Q: The target is a universal stress protein from Bradyrhizobium: MELSIIQDYAIQARVAAVIGATVFDRVFSGVRFAETDGPLLYVYARDEQSSAEIEDDFSLLIADIASRILQRDVELVVVLPKVLQ

The starting minibinder is: SSEPMKAYVRAIDRAVRKVLKRIGGGAPEVSARLRSLLDELKAEESDEKNMEIIVEILRVIADYLSQ

The predicted pose of the binder on its target:
């Protein structure tokens, strides 16, 4: 199910608060927390390098934050690059 | 496959490997299905067929995580 703009921005703001604005701007610039399919959250990153870094280093943090904001279990975060638009 | 699709395939490969590690030995049929689909994905050169396989991979993952 598609996330609202409010939900997307709330997750972004919380991640930024935890990891700091400098790291957030470098890694998460252009990110979109896009939609869920059950416990799966789809995240679109600016490019392939960002997608790998987000998934490798921040996926557990994102799952926890998204679960709290969406009030449902997010168990896996799949981060895809914005290369097919 | 096009370069944008190859980047997508690499992202899916990363996601599948994480799921396989999470499954461990607990769902061998799901693990076998995901490995087979990933092998097909890596061998396929058509962008359209790549996307069809990716959709199936994501469906298998979502079904597993929903049990």
């Amino acid at each position: 199910m598609e996330l609202s703009i409010i939900q997307d921005y709330a997750i972004q703001a919380r991640v930024a608060a935890v990891i700091g604005a400098t790291v957030f701007d470098r890694v998460f610039s252009g990110v979109r927390f896009a939609e869920t399919d059950g416990p799966l959250l789809y995240v679109y990153a600016r490019d392939e390098q960002s997608s790998a870094e987000i998934e490798d280093d921040f996926s557990l943090l994102i799952a926890d934050i998204a679960s709290r904001i969406l009030q449902r279990d997010v168990e896996l975060v799949v981060v895809l690059p914005k290369v097919l638009q | 496959s096009s370069e944008p699709m190859k980047a997508y395939v690499r992202a899916i490969d990363r996601a599948v490997r994480k799921v396989l590690k999470r499954i461990g030995g607990g769902a061998p049929e799901v693990s076998a299905r995901l490995r087979s689909l990933l092998d097909e994905l890596k061998a396929e050169e058509s962008d359209e067929k790549n996307m069809e396989i990716i959709v199936e991979i994501l469906r298998v993952i979502a079904d597993y995580l929903s049990q």

All structures and binding effects here are computed predictions, with no experimental measurement behind them.

In the first trial, what does p.Arg22Glu do to the binder's affinity?

A: It lowers the predicted affinity. Arg22, in the binder's first helix, forms a salt bridge with the target's Glu75 and hydrogen-bonds to its backbone. Glutamate gives up both and brings two negative charges together, which probably outweighs a new contact between binder Ile61 and target Leu40. The starting sequence remains the working design.

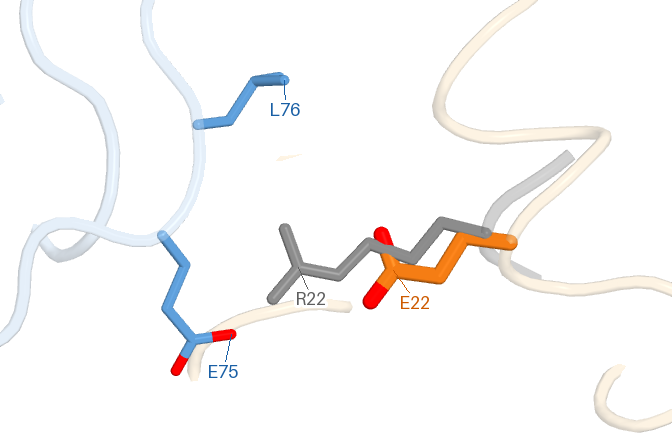
The p.Arg22Glu edit near target Glu75 and Leu76, with the old side chain gray, the new one orange and target residues blue. These views use one predicted model apiece and draw its polar contacts as dashes; the text goes by what most predictions agree on, which may be fewer bonds.

Q: Is p.Tyr8Leu bad news for binding?

A: No, the prediction is about neutral. Tyr8, also in the first helix, rests against the target's Leu80, Pro81 and Leu84. Leucine reaches only Leu80, and binder Lys18 loses its hydrogen bond to target Ser59. The contacts don't explain why this costs so little. The edit is not kept.

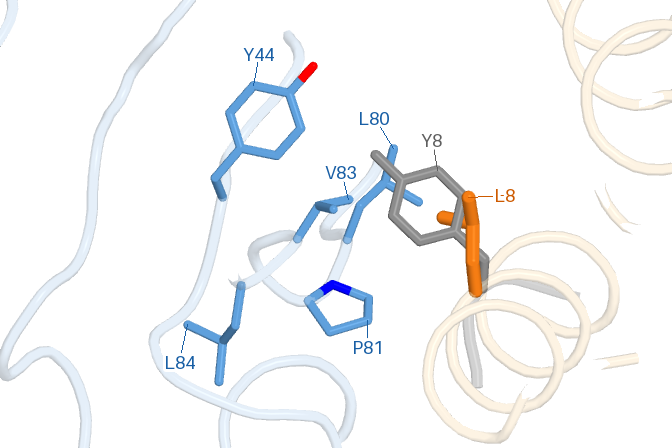
The p.Tyr8Leu edit with target Tyr44, Leu80, Pro81 and Leu84.

Q: How would you characterise the effect of p.Pro4Met?

A: Strongly unfavourable: predicted binding is far worse. Pro4 sits near the start of the binder's first helix, against target Val83. With methionine, the binder cannot be placed reliably, so there are no new contacts to interpret. Proline stays.

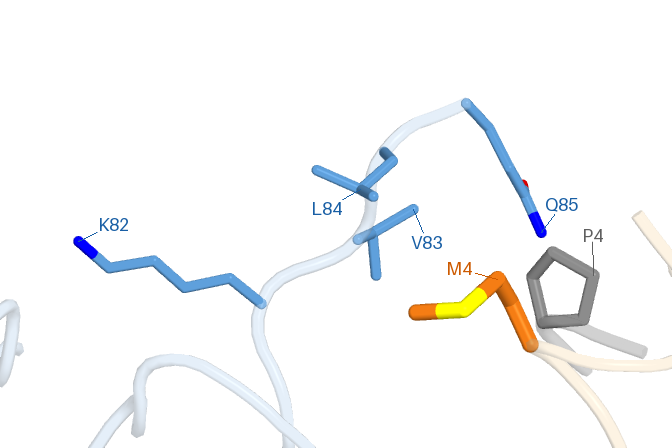
The p.Pro4Met edit with target Lys82, Val83, Leu84 and Gln85.

Q: Up, down or flat: where does binding go with p.Val19Lys?

A: Far down, in the prediction. Val19, in the first helix, only grazes target Leu76, yet with lysine no dependable bound arrangement emerges. A long, charged side chain may be hard to accommodate beside that nonpolar residue. Valine is retained.

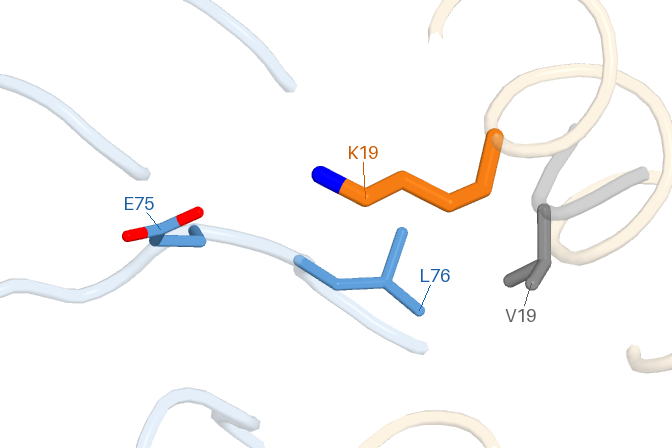
The p.Val19Lys edit with target Glu75 and Leu76.

Q: What does p.Tyr8Trp do to affinity?

A: It raises the predicted affinity greatly. Tryptophan keeps tyrosine's contacts with the target's Leu80, Pro81 and Leu84, extends to Tyr44 and hydrogen-bonds to the Pro81 backbone. Its broader ring and ring NH seem to offer a fit that neither tyrosine nor leucine achieves.

Elsewhere, binder Pro4 and Leu65 gain contact with target Leu84 and Glu75, respectively. Binder Arg14 loses hydrogen bonds to target Ser51 and the Val79 backbone, and binder Arg22 lies less snugly against Glu75. Trp8 joins the working design.

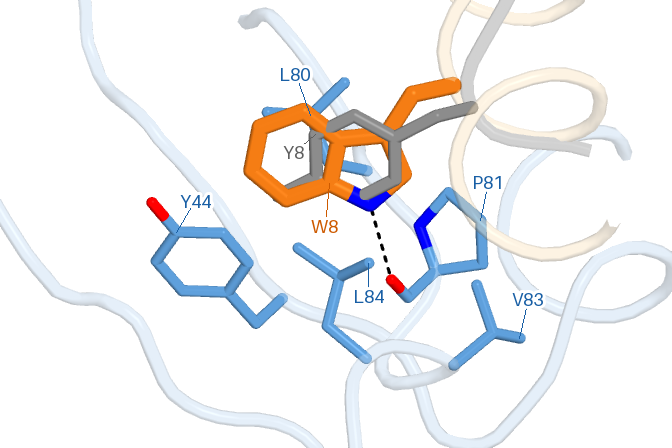
The p.Tyr8Trp edit with target Tyr44, Leu80, Pro81 and Leu84.

Q: Does p.Ala7Gln spell trouble for binding?

A: No, predicted binding improves. Ala7, in the first helix, touches target Glu48. The longer glutamine keeps that contact and also reaches target Val83, which may account for the gain, even though binder Glu3 now sits near the like-charged Glu48. Gln7 is carried forward with Trp8.

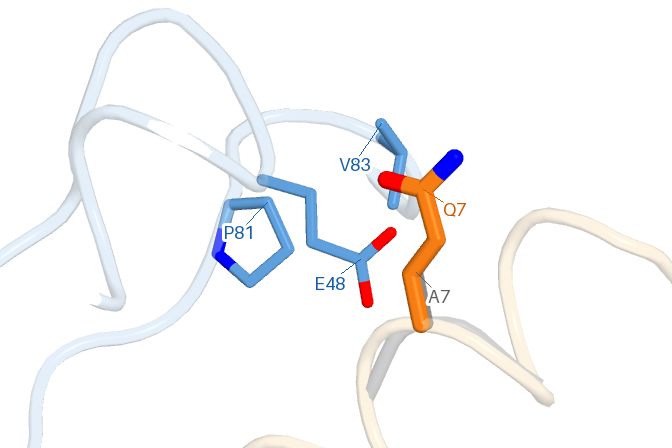
The p.Ala7Gln edit with target Glu48, Pro81 and Val83.

Q: Characterise the effect of p.Lys18Arg.

A: Neutral: modelled binding is about the same. Lys18, in the first helix, lies against the target's Glu55 and hydrogen-bonds to its Ser59, and arginine does likewise. An added contact between binder Ala62 and target Pro39 brings no clear benefit, so lysine stays.

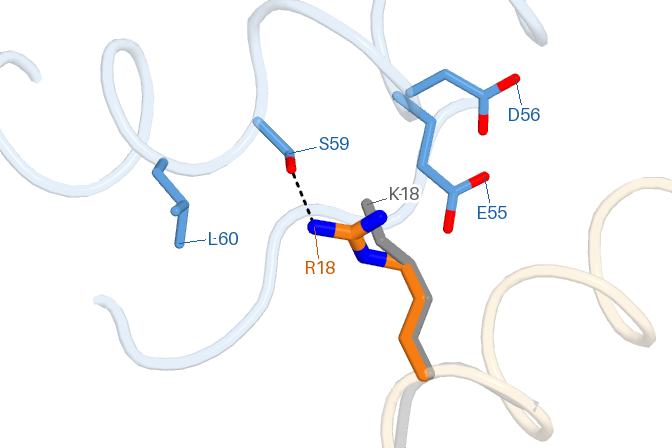
The p.Lys18Arg edit with target Glu55, Asp56, Ser59 and Leu60.

Q: Is binding up, down or flat with p.Lys18Gln?

A: Flat, as computed. Glutamine stays against target Glu55 and trades the hydrogen bond to Ser59 for one to the Glu55 backbone. The backbone of binder Ala15 also bonds to Glu55. A positive charge therefore seems dispensable here. The working design is unchanged.

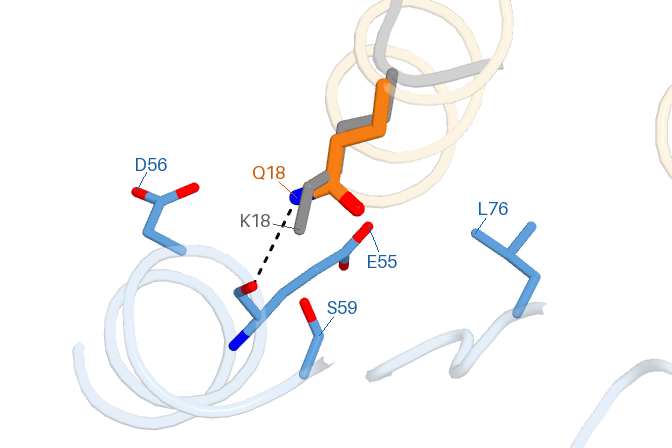
The p.Lys18Gln edit with target Glu55, Asp56, Ser59 and Leu76.

Q: What happens to affinity with p.Pro4Glu?

A: It is predicted to fall. Glutamate touches the target's Val83 and Leu84 just as proline does, though binder Leu58 loses contact with target Val78. Since methionine also fares badly, proline's compact, rigid ring may matter for shaping the start of the helix. Pro4 remains.

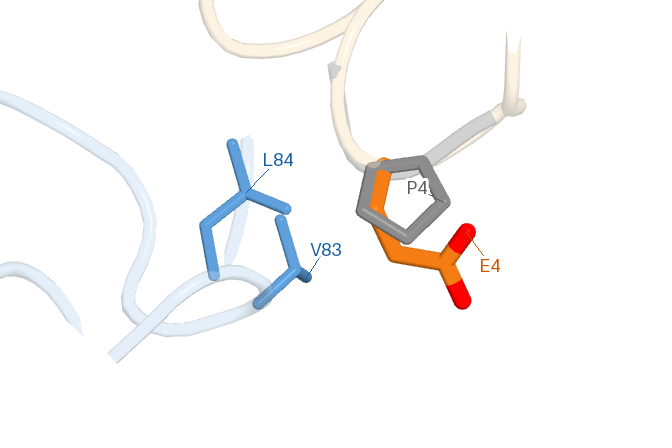
The p.Pro4Glu edit with target Val83 and Leu84.

Q: Is p.Leu65Ile bad news?

A: Yes, predicted binding suffers. Leu65, in the binder's third helix, meets the target's Pro39, Glu75 and Leu76. Isoleucine exchanges Leu76 for target Leu40, which binder Ile61 now touches too, while binder Val19 also loses Leu76. Branching closer to the backbone may leave Leu76 poorly covered. Leucine is kept.

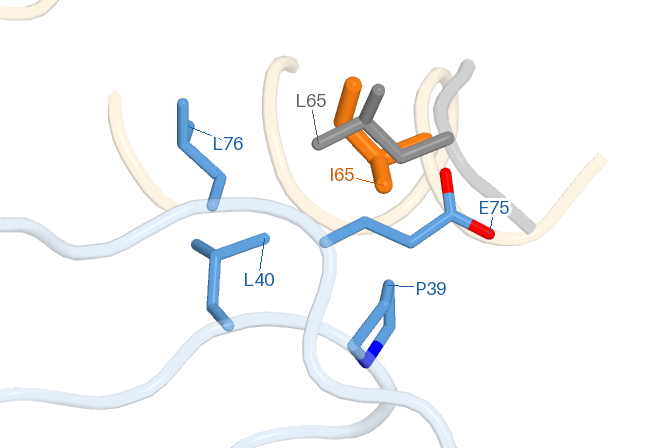
The p.Leu65Ile edit with target Pro39, Leu40, Glu75 and Leu76.

Q: How would you describe the effect of p.Ala15Leu?

A: Favourable: computed binding improves. In the working design, Ala15 of the first helix merely brushes target Glu55. Leucine reaches Leu76 and Val78 on a target strand, and binder Ala62 gains contact with target Pro39. Covering this nonpolar surface apparently outweighs the loss of binder Arg14's salt bridge to Glu55. Leu15 is carried forward with Gln7 and Trp8.

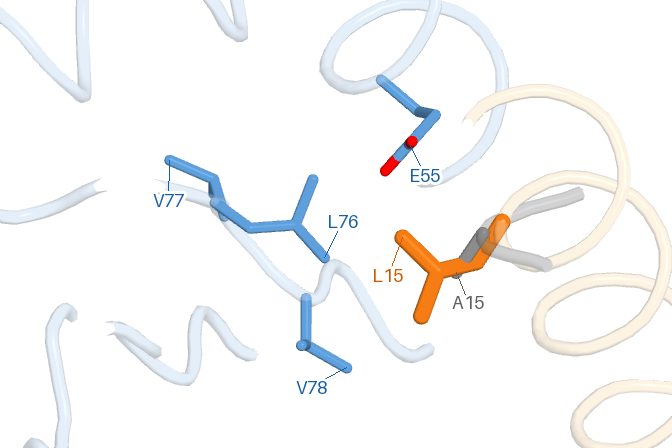
The p.Ala15Leu edit with target Glu55, Leu76, Val77 and Val78.

Q: Up, down or flat for the p.Arg59Lys trial?

A: Flat, by prediction. Neither side chain makes a lasting contact with the target from this third-helix position, and the charge is conserved. The binder keeps Arg59.

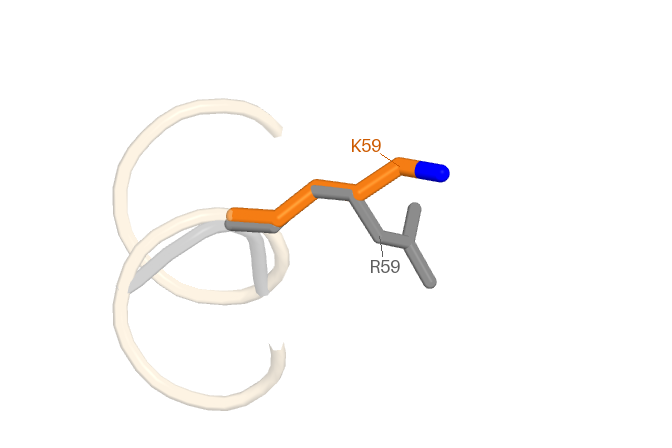
The p.Arg59Lys edit, with no target residue close enough to be drawn.

Q: What does p.Ser66Thr do to affinity?

A: Nothing meaningful; predicted affinity holds steady. Ser66, at the end of the third helix, skims target Pro39. Threonine, with its extra methyl group, makes fuller contact, but apparently too little to matter. Serine stays.

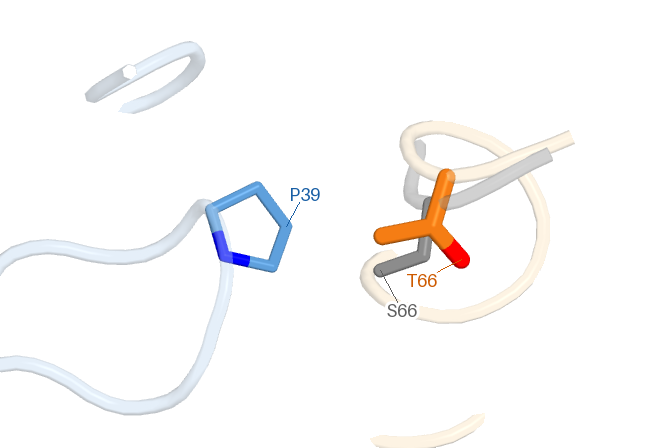
The p.Ser66Thr edit with target Pro39.

Q: Does p.Ile12Thr hurt binding?

A: Yes, modelled binding weakens. Ile12, in the first helix, leans on target Leu80, whereas the smaller, more polar threonine holds no consistent target contact. Losing that hydrophobic pairing is the likely cost, and isoleucine is retained.

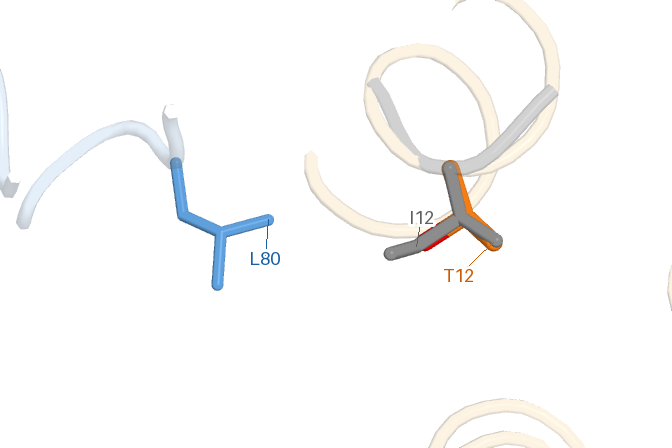
The p.Ile12Thr edit with target Leu80.

Q: Characterise the effect of p.Leu58His.

A: Unfavourable: predicted binding drops. Leu58, in the third helix, sits against the target's Tyr42 and Val78. Histidine keeps Tyr42 and hydrogen-bonds to it, but loses Val78. Binder Glu3 also no longer crowds target Glu48, yet neither change seems to repay the lost nonpolar contact. Leucine stays.

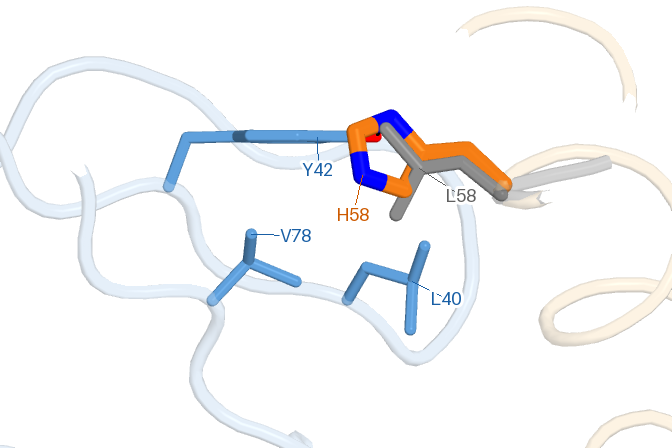
The p.Leu58His edit with target Leu40, Tyr42 and Val78.

Q: Does p.Arg22Val send binding up or down, or leave it flat?

A: Down, in the prediction. Valine loses arginine's salt bridge and backbone hydrogen bond to target Glu75 and finds no stable replacement. Because an uncharged residue suffers as well as glutamate, arginine's own interactions appear to matter, beyond simply avoiding repulsion. Arg22 remains.

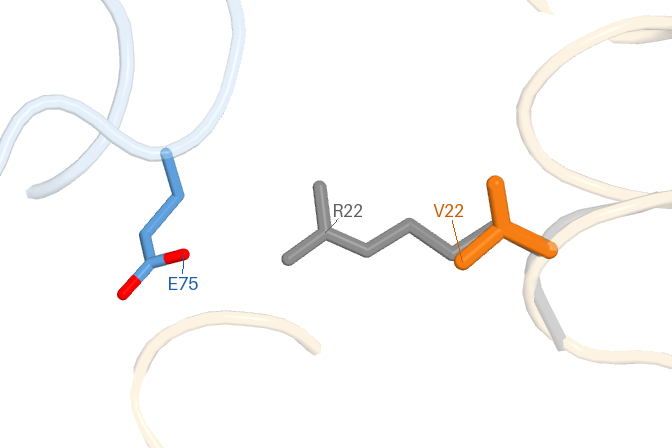
The p.Arg22Val edit with target Glu75.

Q: Which design comes out best overall?

A: The one combining p.Ala7Gln, p.Tyr8Trp and p.Ala15Leu. It is predicted to bind far better than the start, with a confidently modelled interface.

Its sequence is: SSEPMKQWVRAIDRLVRKVLKRIGGGAPEVSARLRSLLDELKAEESDEKNMEIIVEILRVIADYLSQ

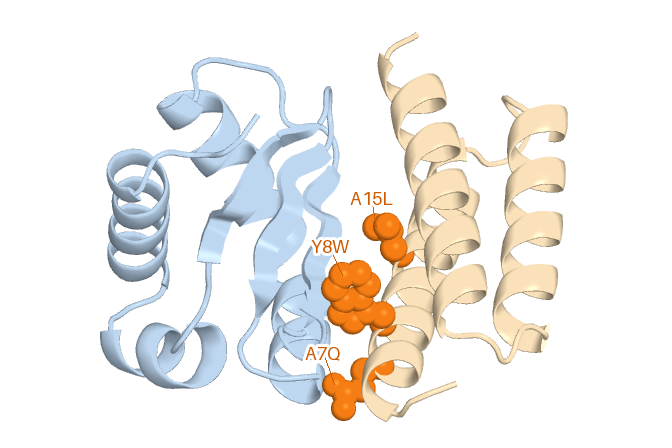
The final complex, with the target pale blue, the binder pale orange and side chains that differ from the start as orange spheres.

Q: What does this target want from a binder?

A: The predictions favor hydrophobic cover over its strands and the adjoining loop. From the binder's first helix, that means tryptophan at position 8, spanning target Tyr44, Leu80, Pro81 and Leu84; isoleucine at 12, against Leu80; and leucine at 15, over Leu76 and Val78. From the third helix, leucine at 58 suits target Tyr42 and Val78, and leucine at 65 suits Pro39 and Leu76.

Around this core, they favor proline at binder position 4, glutamine at 7 to reach target Val83, and arginine at 22 to pair with target Glu75. Binder Arg10 forms a salt bridge with target Glu48, though no trial tests its worth. Position 18 accepts lysine, arginine or glutamine, and 59 and 66 tolerate conservative swaps.

The predictions argue against methionine or glutamate at binder position 4, lysine at 19, glutamate or valine at 22, more polar residues at 12 or 58, and even the modest change of shape to isoleucine at 65.